# Mutating a minibinder against a Roadblock/LAMTOR2 domain protein

The target was a Roadblock/LAMTOR2 domain-containing protein from Nitrososphaerota, possibly a single domain of it: MDFDKLFSDVLNLDPSIRYAAIQNNAGKIITGGFRENVVPILNDEDIQMMHYYASQRWQTRKNIEHKIGPAKYALAEYDKIKRISFPIDEKHLLMVTTEINSDHTNIIARVLELINNSKS

The starting design was a 68-residue minibinder: QNWLDFALMNFGIDPEEFRRKAKSAHRKGEVTDAFLQRLAKEYAEENGQDYEDVLYYLRNWAKNQIEQ

Backbone model:
Amino acid sequence: MDFDKLFSDVLNLDPSIRYAAIQNNAGKIITGGFRENVVPILNDEDIQMMHYYASQRWQTRKNIEHKIGPAKYALAEYDKIKRISFPIDEKHLLMVTTEINSDHTNIIARVLELINNSKS
Amino acid sequence: QNWLDFALMNFGIDPEEFRRKAKSAHRKGEVTDAFLQRLAKEYAEENGQDYEDVLYYLRNWAKNQIEQ
């Protein structure tokens, strides 16, 4: 899977997408960045911390998948942004941040299609 | 920085031990990327962890200590 291509396709999917990044299971950022002209709300340490905790939260979802199946995505909606996480493969997550007014249902469906098509 | 301590503990690293080694190296002017690489290798081998993952978090720790 070409992570740089997936990252670029996701970031350009919709103008409401602020940020996309691919991380490993330890929370290490493989590739990612903000859409052009987006001013980050979180600083670099905040971003690193959020990727670390995203890996920890995803591990808890994996711990029960033998009973209820694999998690397909997770959404956290804040007052200012939406933060959406997706499993790419057994070792990687895709993290997406959007504007609060985004159509997250449509974005989620389209991101899942991009991930699935990247596996081919 | 509590989240970085938690990250180190996930790798089996005692954060106090690492801080003591880093303080000792700092007094000698020896906290370098080479120092972090050596410790990451030792910690990764001792705890059966991925070297690049451990090194990533040791570098994050060093960056945060400088940018206080």
């Amino acid at each position: 899977m070409d992570f740089d291509k997936l990252f670029s396709d996701v970031l350009n999917l919709d103008p409401s997408i602020r940020y996309a990044a691919i991380q490993n299971n330890a929370g290490k950022i493989i590739t990612g960045g903000f859409r052009e002209n987006v001013v980050p709300i979180l600083n670099d340490e905040d971003i690193q911390m959020m990727h670390y905790y995203a890996s920890q939260r995803w591990q808890t979802r994996k711990n029960i998948e033998h009973k209820i199946g694999p998690a397909k995505y997770a959404l956290a909606e804040y007052d200012k942004i939406k933060r959406i996480s997706f499993p790419i493969d057994e070792k990687h997550l895709l993290m997406v941040t959007t504007e609060i007014n985004s159509d997250h249902t449509n974005i989620i469906a389209r991101v899942l299609e991009l991930i699935n098509n990247s596996k081919s | 920085q509590n989240w970085l301590d938690f990250a180190l503990m996930n790798f089996g690293i005692d954060p106090e031990e690492f801080r003591r080694k880093a303080k000792s190296a700092h007094r000698k002017g020896e906290v370098t990327d080479a120092f972090l690489q050596r410790l990451a290798k030792e910690y990764a081998e001792e705890n059966g962890q991925d070297y690049e993952d451990v090194l990533y978090y040791l570098r994050n720790w060093a960056k945060n200590q400088i940018e206080q």

The site on the target had two parts: a helical face carrying D44, E45, Q48, M49, Y52, Y53 and Q56, and a neighboring stretch made of strand residue N24 and the loop from A26 to I29. The binder's first helix met the helical face through W3, F6, A7 and N10. Its fourth helix reached the loop region through D53, Y56 and Y57, and the target's acidic D44 and E45 through K63 and N64.

Every structure and binding outcome here was computed, and nothing was measured. Each trial mutated the baseline, meaning the best design up to that point.

## Trial 1: A to S at position 7

In comparison to the baseline, the binder carrying A to S at position 7 showed a loss of predicted affinity. A7, in the first helix, had rested against the target's Y52, whereas the serine variant could not be placed reliably on the target. A hydroxyl may be less welcome than a plain methyl against that ring, and serine also supports helices less well.

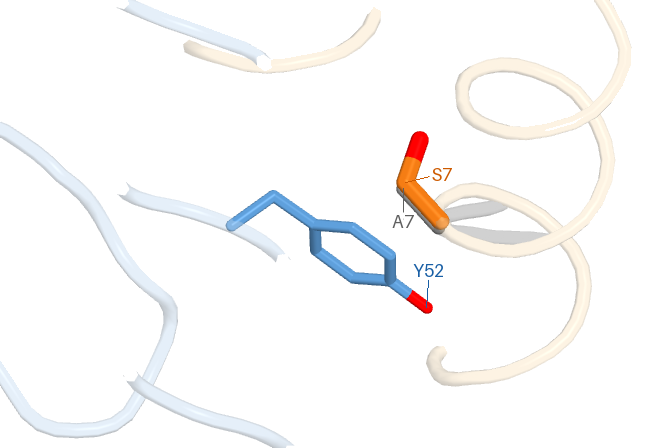
A to S at binder position 7 beside target Y52, with the old side chain in gray, the new one in orange and the target in blue. Only one of the repeated predictions is pictured each time, with dashes for its possible hydrogen bonds; a bond that most other predictions lack is treated as absent in the text.

## Trial 2: N to F at position 64

Predicted binding, given N to F at position 64, rose. Near the end of the fourth helix, the asparagine had touched only target E45, while the phenylalanine spread across D44, E45 and Q48. These residues have polar tips, but their carbon stems offer a surface that a ring can cover, which probably explains the gain. F64 entered the baseline.

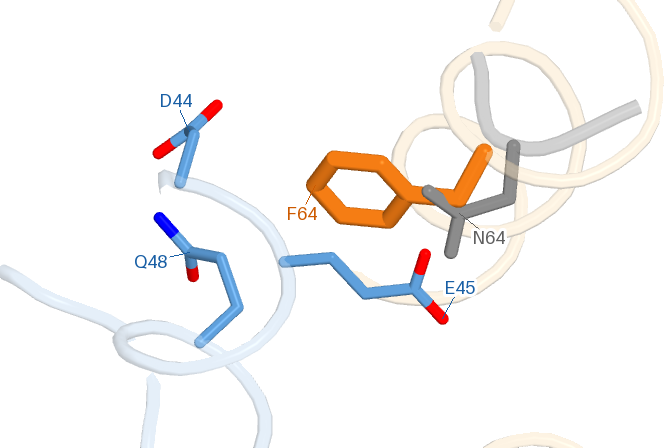
N to F at binder position 64, with target D44, E45 and Q48.

## Trial 3: Y to M at position 57

Taken on its own, Y to M at position 57 appeared to disfavor binding in the model. The binder's Y57 had bridged the two parts of the site, touching target A26 and Y52 and hydrogen bonding to the A26 backbone. Methionine kept only the Y52 contact. Next door, binder Y56 picked up target G27 but lost a hydrogen bond to the I29 backbone. A flexible chain seemed a poor substitute for the ring.

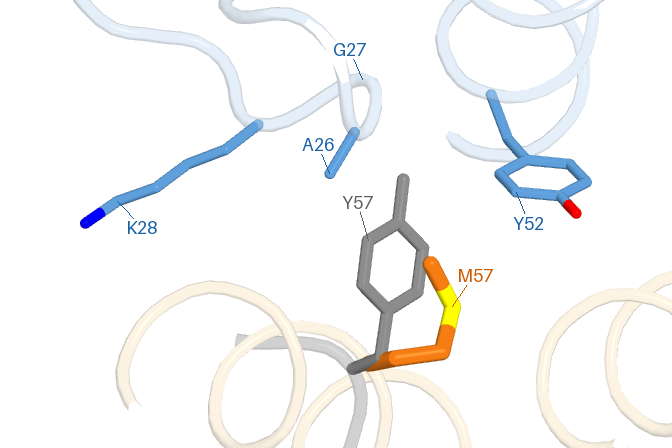
Y to M at binder position 57, with target A26, G27, K28 and Y52.

## Trial 4: W to R at position 3 and F to W at position 6

Compared with the baseline, the binder carrying W to R at position 3 and F to W at position 6 showed a large loss of predicted affinity. W3 had lain across target E45, Q48, M49, Y52 and Y53, with a hydrogen bond to E45, and F6 had contacted Y52.

The binder shifted, leaving R3 against target Q56 and the like-charged R57, and W6 against target N63. Binder F11 reached target A26, but the K63 salt bridge to target D44 was among several contacts lost. Removing the broad ring at position 3 was a plausible cause, though the two mutations could not be separated.

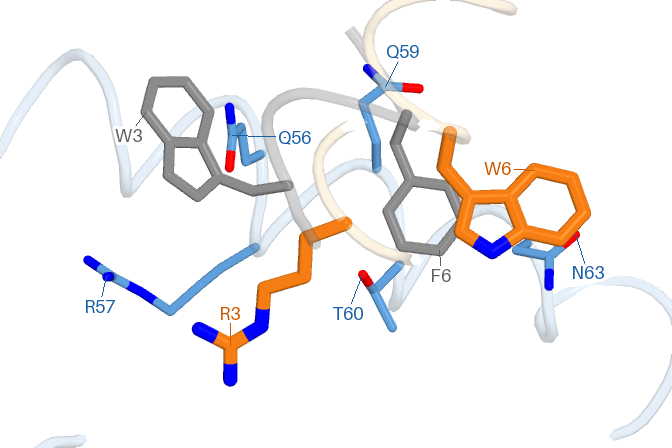
W to R at position 3 and F to W at position 6, with the old binder overlaid on the new pose near target Q56, R57, Q59, T60 and N63.

## Trial 5: D to A at position 53 and Y to D at position 57

Modelled binding, given D to A at position 53 and Y to D at position 57, dropped sharply. Binder D53 had hydrogen bonded to target N24 and touched A26, while Y57 had linked A26 to Y52. The variant had no trustworthy docked arrangement. The pair removed a polar group and replaced a ring with a charge, and this trial alone could not apportion the damage.

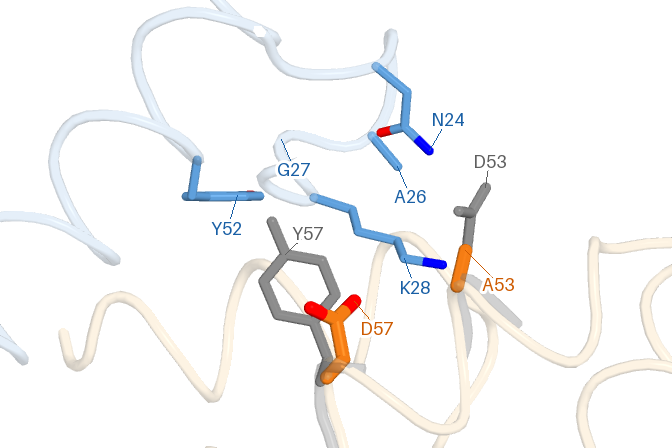
D to A at position 53 and Y to D at position 57, overlaid on the baseline pose with target N24, A26, G27, K28 and Y52.

## Trial 6: F to A at position 64

By itself, F to A at position 64 appeared to strongly disfavor binding in the prediction. Where the ring had covered target D44, E45 and Q48, alanine only grazed E45. Together with trial 2, this suggested that being nonpolar was not enough here: the side chain needed the size to reach the target helix.

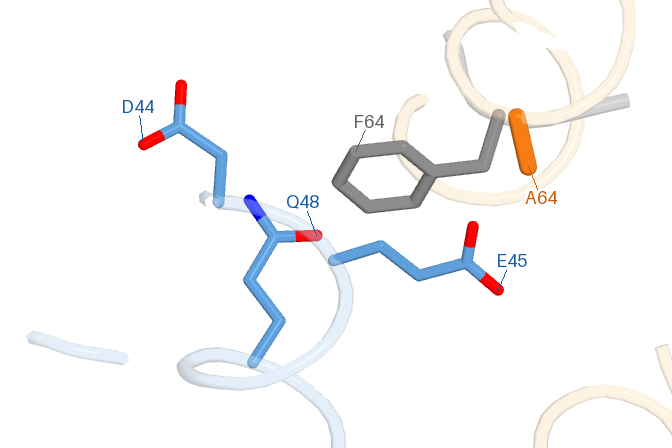
F to A at binder position 64, with target D44, E45 and Q48.

## Trial 7: D to E at position 33

Relative to the baseline, the binder carrying D to E at position 33 showed essentially no change in predicted affinity. This position lay in the third helix, and neither residue made lasting contact with the target. The swap also preserved the charge, so there was little for the interface to respond to. D33 stayed.

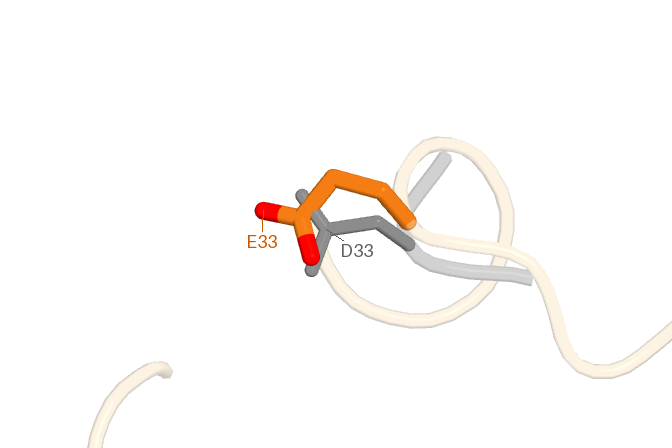
D to E at binder position 33, with no target residue close enough to draw.

## Trial 8: Y to L at position 56

Computed binding, given Y to L at position 56, dropped. The binder's tyrosine had leaned on target K28 and hydrogen bonded to Q48 and the I29 backbone. Leucine retained the K28 contact but has no polar group to make those bonds, which likely contributed to the loss. Binder F6 also came away from target Y52.

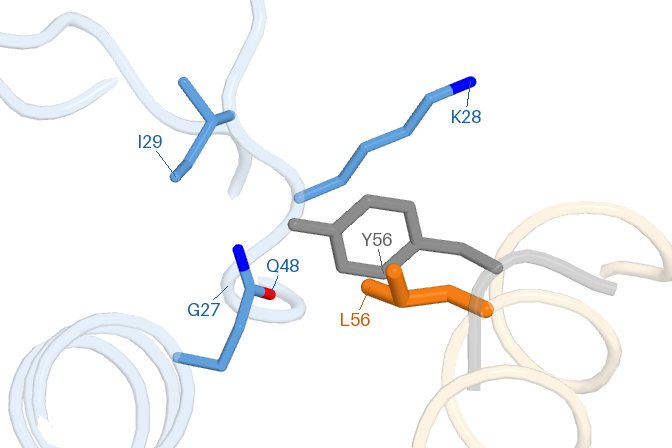
Y to L at binder position 56, with target G27, K28, I29 and Q48.

## Trial 9: W to F at position 3 and K to M at position 63

Taken together, W to F at position 3 and K to M at position 63 appeared binding-neutral in the model. F3 covered the same target residues as W3, without the hydrogen bond to E45. M63 gave up the salt bridge to target D44 and found no replacement. Target Q48 gained packing from binder Y56 and lost it from F64.

Unless opposing effects cancelled, the aromatic coverage at position 3 mattered more than either lost polar interaction. Neither mutation was kept.

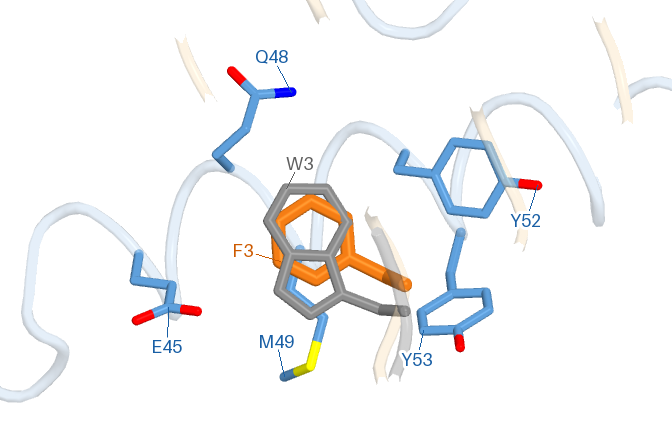
W to F at binder position 3, with target E45, Q48, M49, Y52 and Y53.

## Trial 10: Y to F at position 57

In comparison to the baseline, the binder carrying Y to F at position 57 showed about the same predicted affinity. Phenylalanine lost the hydrogen bond to the target's A26 backbone, but still touched A26 and Y52 and added G27. Binder N10 also settled against target Y52. The ring therefore seemed to do most of the work, with the hydroxyl dispensable. Y57 remained in the baseline.

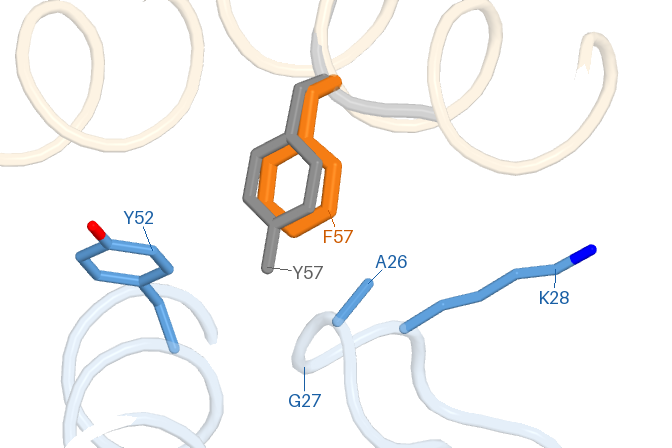
Y to F at binder position 57, with target A26, G27, K28 and Y52.

## Trial 11: Y to D at position 57

Predicted binding, given Y to D at position 57, fell steeply. With a short, charged side chain replacing the ring between target A26 and Y52, the prediction failed to settle on a dependable complex. This mutation was thus enough to produce the kind of loss seen in trial 5, which left the effect of alanine at position 53 unknown.

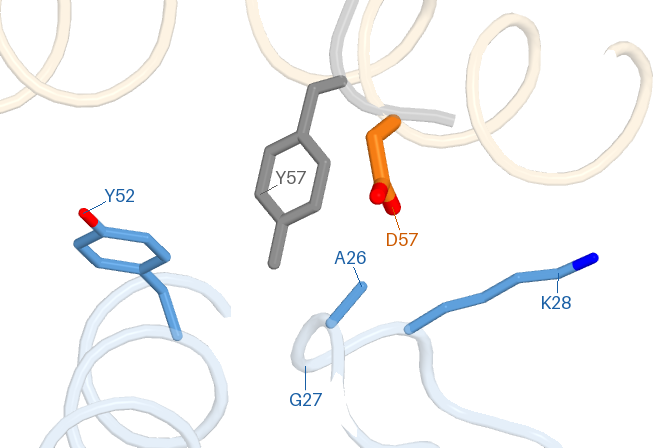
Y to D at binder position 57, overlaid on the baseline pose with target A26, G27, K28 and Y52.

## Trial 12: D to N at position 53 and N to L at position 60

As a pair, D to N at position 53 and N to L at position 60 appeared to favor binding in the prediction. N53 kept the hydrogen bond to target N24 and the contact with A26, now without a charge. L60 sat against target Q48, which N60 had only brushed, while binder F6 lost its contact with target Y52.

Better packing at position 60 or an easier burial of the neutral amide at position 53 could each have helped, but neither was tested alone. Both joined the baseline.

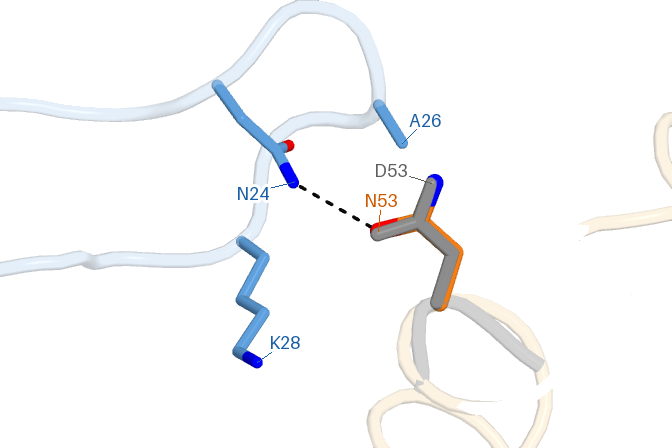
D to N at binder position 53, with target N24, A26 and K28.

## Trial 13: Q to L at position 65

Compared with the baseline, the binder carrying Q to L at position 65 showed no real change in computed affinity. The glutamine had made only glancing contact with target E45, and leucine did not engage the target consistently. Although adjacent to F64, this position apparently offered a nonpolar side chain little to cover. Q65 was retained.

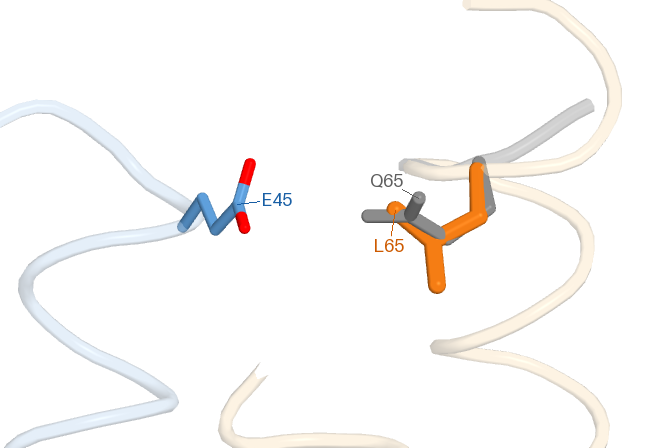
Q to L at binder position 65, with target E45.

## Trial 14: A to H at position 7

Modelled binding, given A to H at position 7, dropped a long way. Histidine touched target Y52 just as alanine had, and hydrogen bonds even appeared from binder N10 to target Y52 and from binder Y57 to the target's G27 backbone. The contacts did not account for the loss. Since serine had also fared worse, one reading is that this spot suited a small side chain without polar atoms.

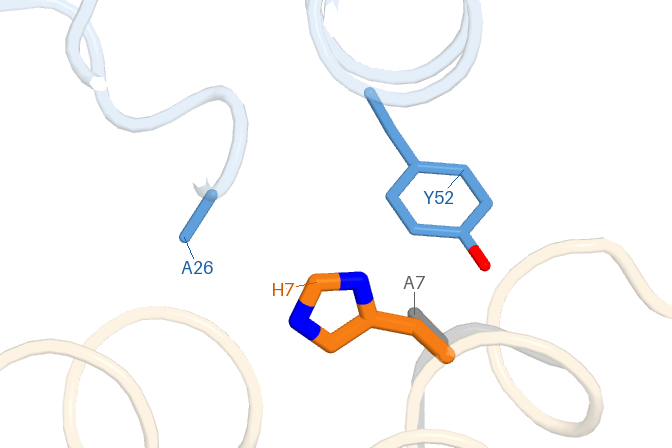
A to H at binder position 7, with target A26 and Y52.

## Trial 15: W to Y at position 61

Taken on its own, W to Y at position 61 appeared to favor binding in the model. Neither residue maintained contact with the target. Elsewhere, binder N10 regained its hydrogen bond to target Y52, and F64 slipped off target Q48. These shifts gave no clear explanation, though a smaller ring may have let the binder's helices sit differently. Y61 was carried forward.

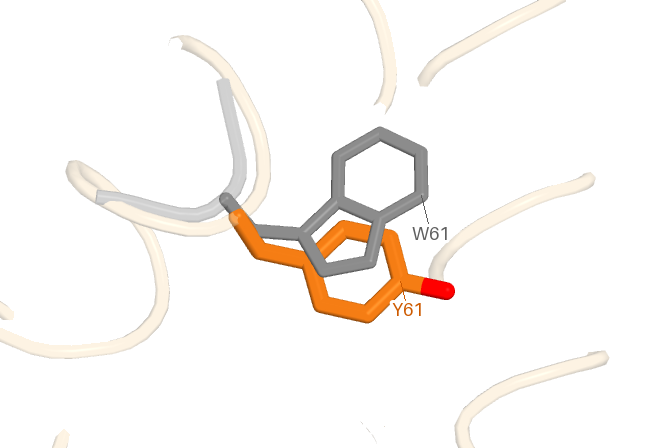
W to Y at binder position 61, with no target residue close enough to draw.

## Trial 16: Y to W at position 57

Against the baseline, the binder carrying Y to W at position 57 showed a large loss of predicted affinity. Tryptophan still hydrogen bonded to the target's A26 backbone and touched Y52, but its packing moved from A26 to G27. Binder F64 recovered its contact with target Q48. Such modest changes hardly explained so large a drop, although the double ring may have been too bulky for a space that suited tyrosine and phenylalanine.

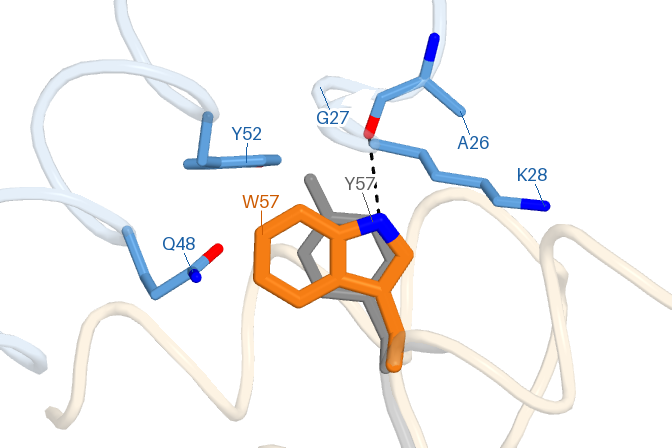
Y to W at binder position 57, with target A26, G27, K28, Q48 and Y52.

## Trial 17: E to R at position 52 and Y to I at position 57

Predicted binding, given E to R at position 52 and Y to I at position 57, dropped sharply. Binder E52 had only skimmed target K28, and R52 stayed largely clear of the target. Isoleucine scarcely reached target A26 and Y52, which the tyrosine had bridged. Binder Y56 traded its hydrogen bond to the target's I29 backbone for one to G27, and N53 gained one to target N25.

Losing the ring fitted the earlier results at position 57, but the charge reversal could also have contributed.

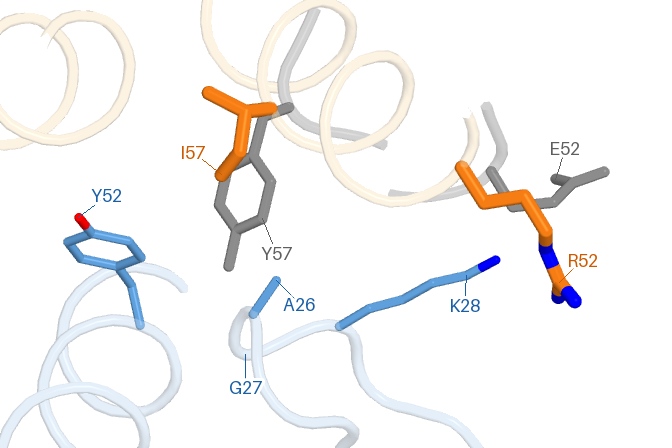
E to R at position 52 and Y to I at position 57, with target A26, G27, K28 and Y52.

## The final design

The best design came from trial 15 and was predicted to bind far better than the start, with a confidently modelled interface. It carried D to N at position 53, N to L at position 60, W to Y at position 61 and N to F at position 64, all in the fourth helix.

Its sequence was: QNWLDFALMNFGIDPEEFRRKAKSAHRKGEVTDAFLQRLAKEYAEENGQDYENVLYYLRLYAKFQIEQ

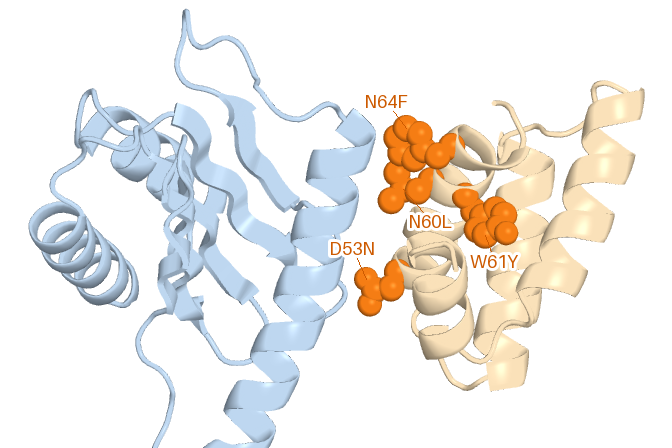
The final complex, with the target in pale blue, the binder in pale orange and the side chains that differ from the start as orange spheres.

## What this target wants from a binder

On the binder's first helix, the predictions favored an aromatic ring at position 3 over the target's helical face, and alanine at position 7 against target Y52. N10 added hydrogen bonds to target Y52 and Q56, though it was never varied.

On the fourth helix, they favored tyrosine at position 56, where it could hydrogen bond to target Q48 and the I29 backbone, and tyrosine or phenylalanine at position 57, between target A26 and Y52. Phenylalanine suited position 64, over target D44 and E45. N53 beside target N24 and L60 against target Q48 were favored as a pair, and Y61 helped for reasons that stayed unclear.

The predictions argued against serine or histidine at position 7, leucine at 56, alanine at 64, and methionine, aspartate or tryptophan at 57. Arginine at position 3 and isoleucine at 57 were also suspect, though each was tried only alongside another mutation. Overall, well-fitted side chains seemed to count for more than added hydrogen bonds.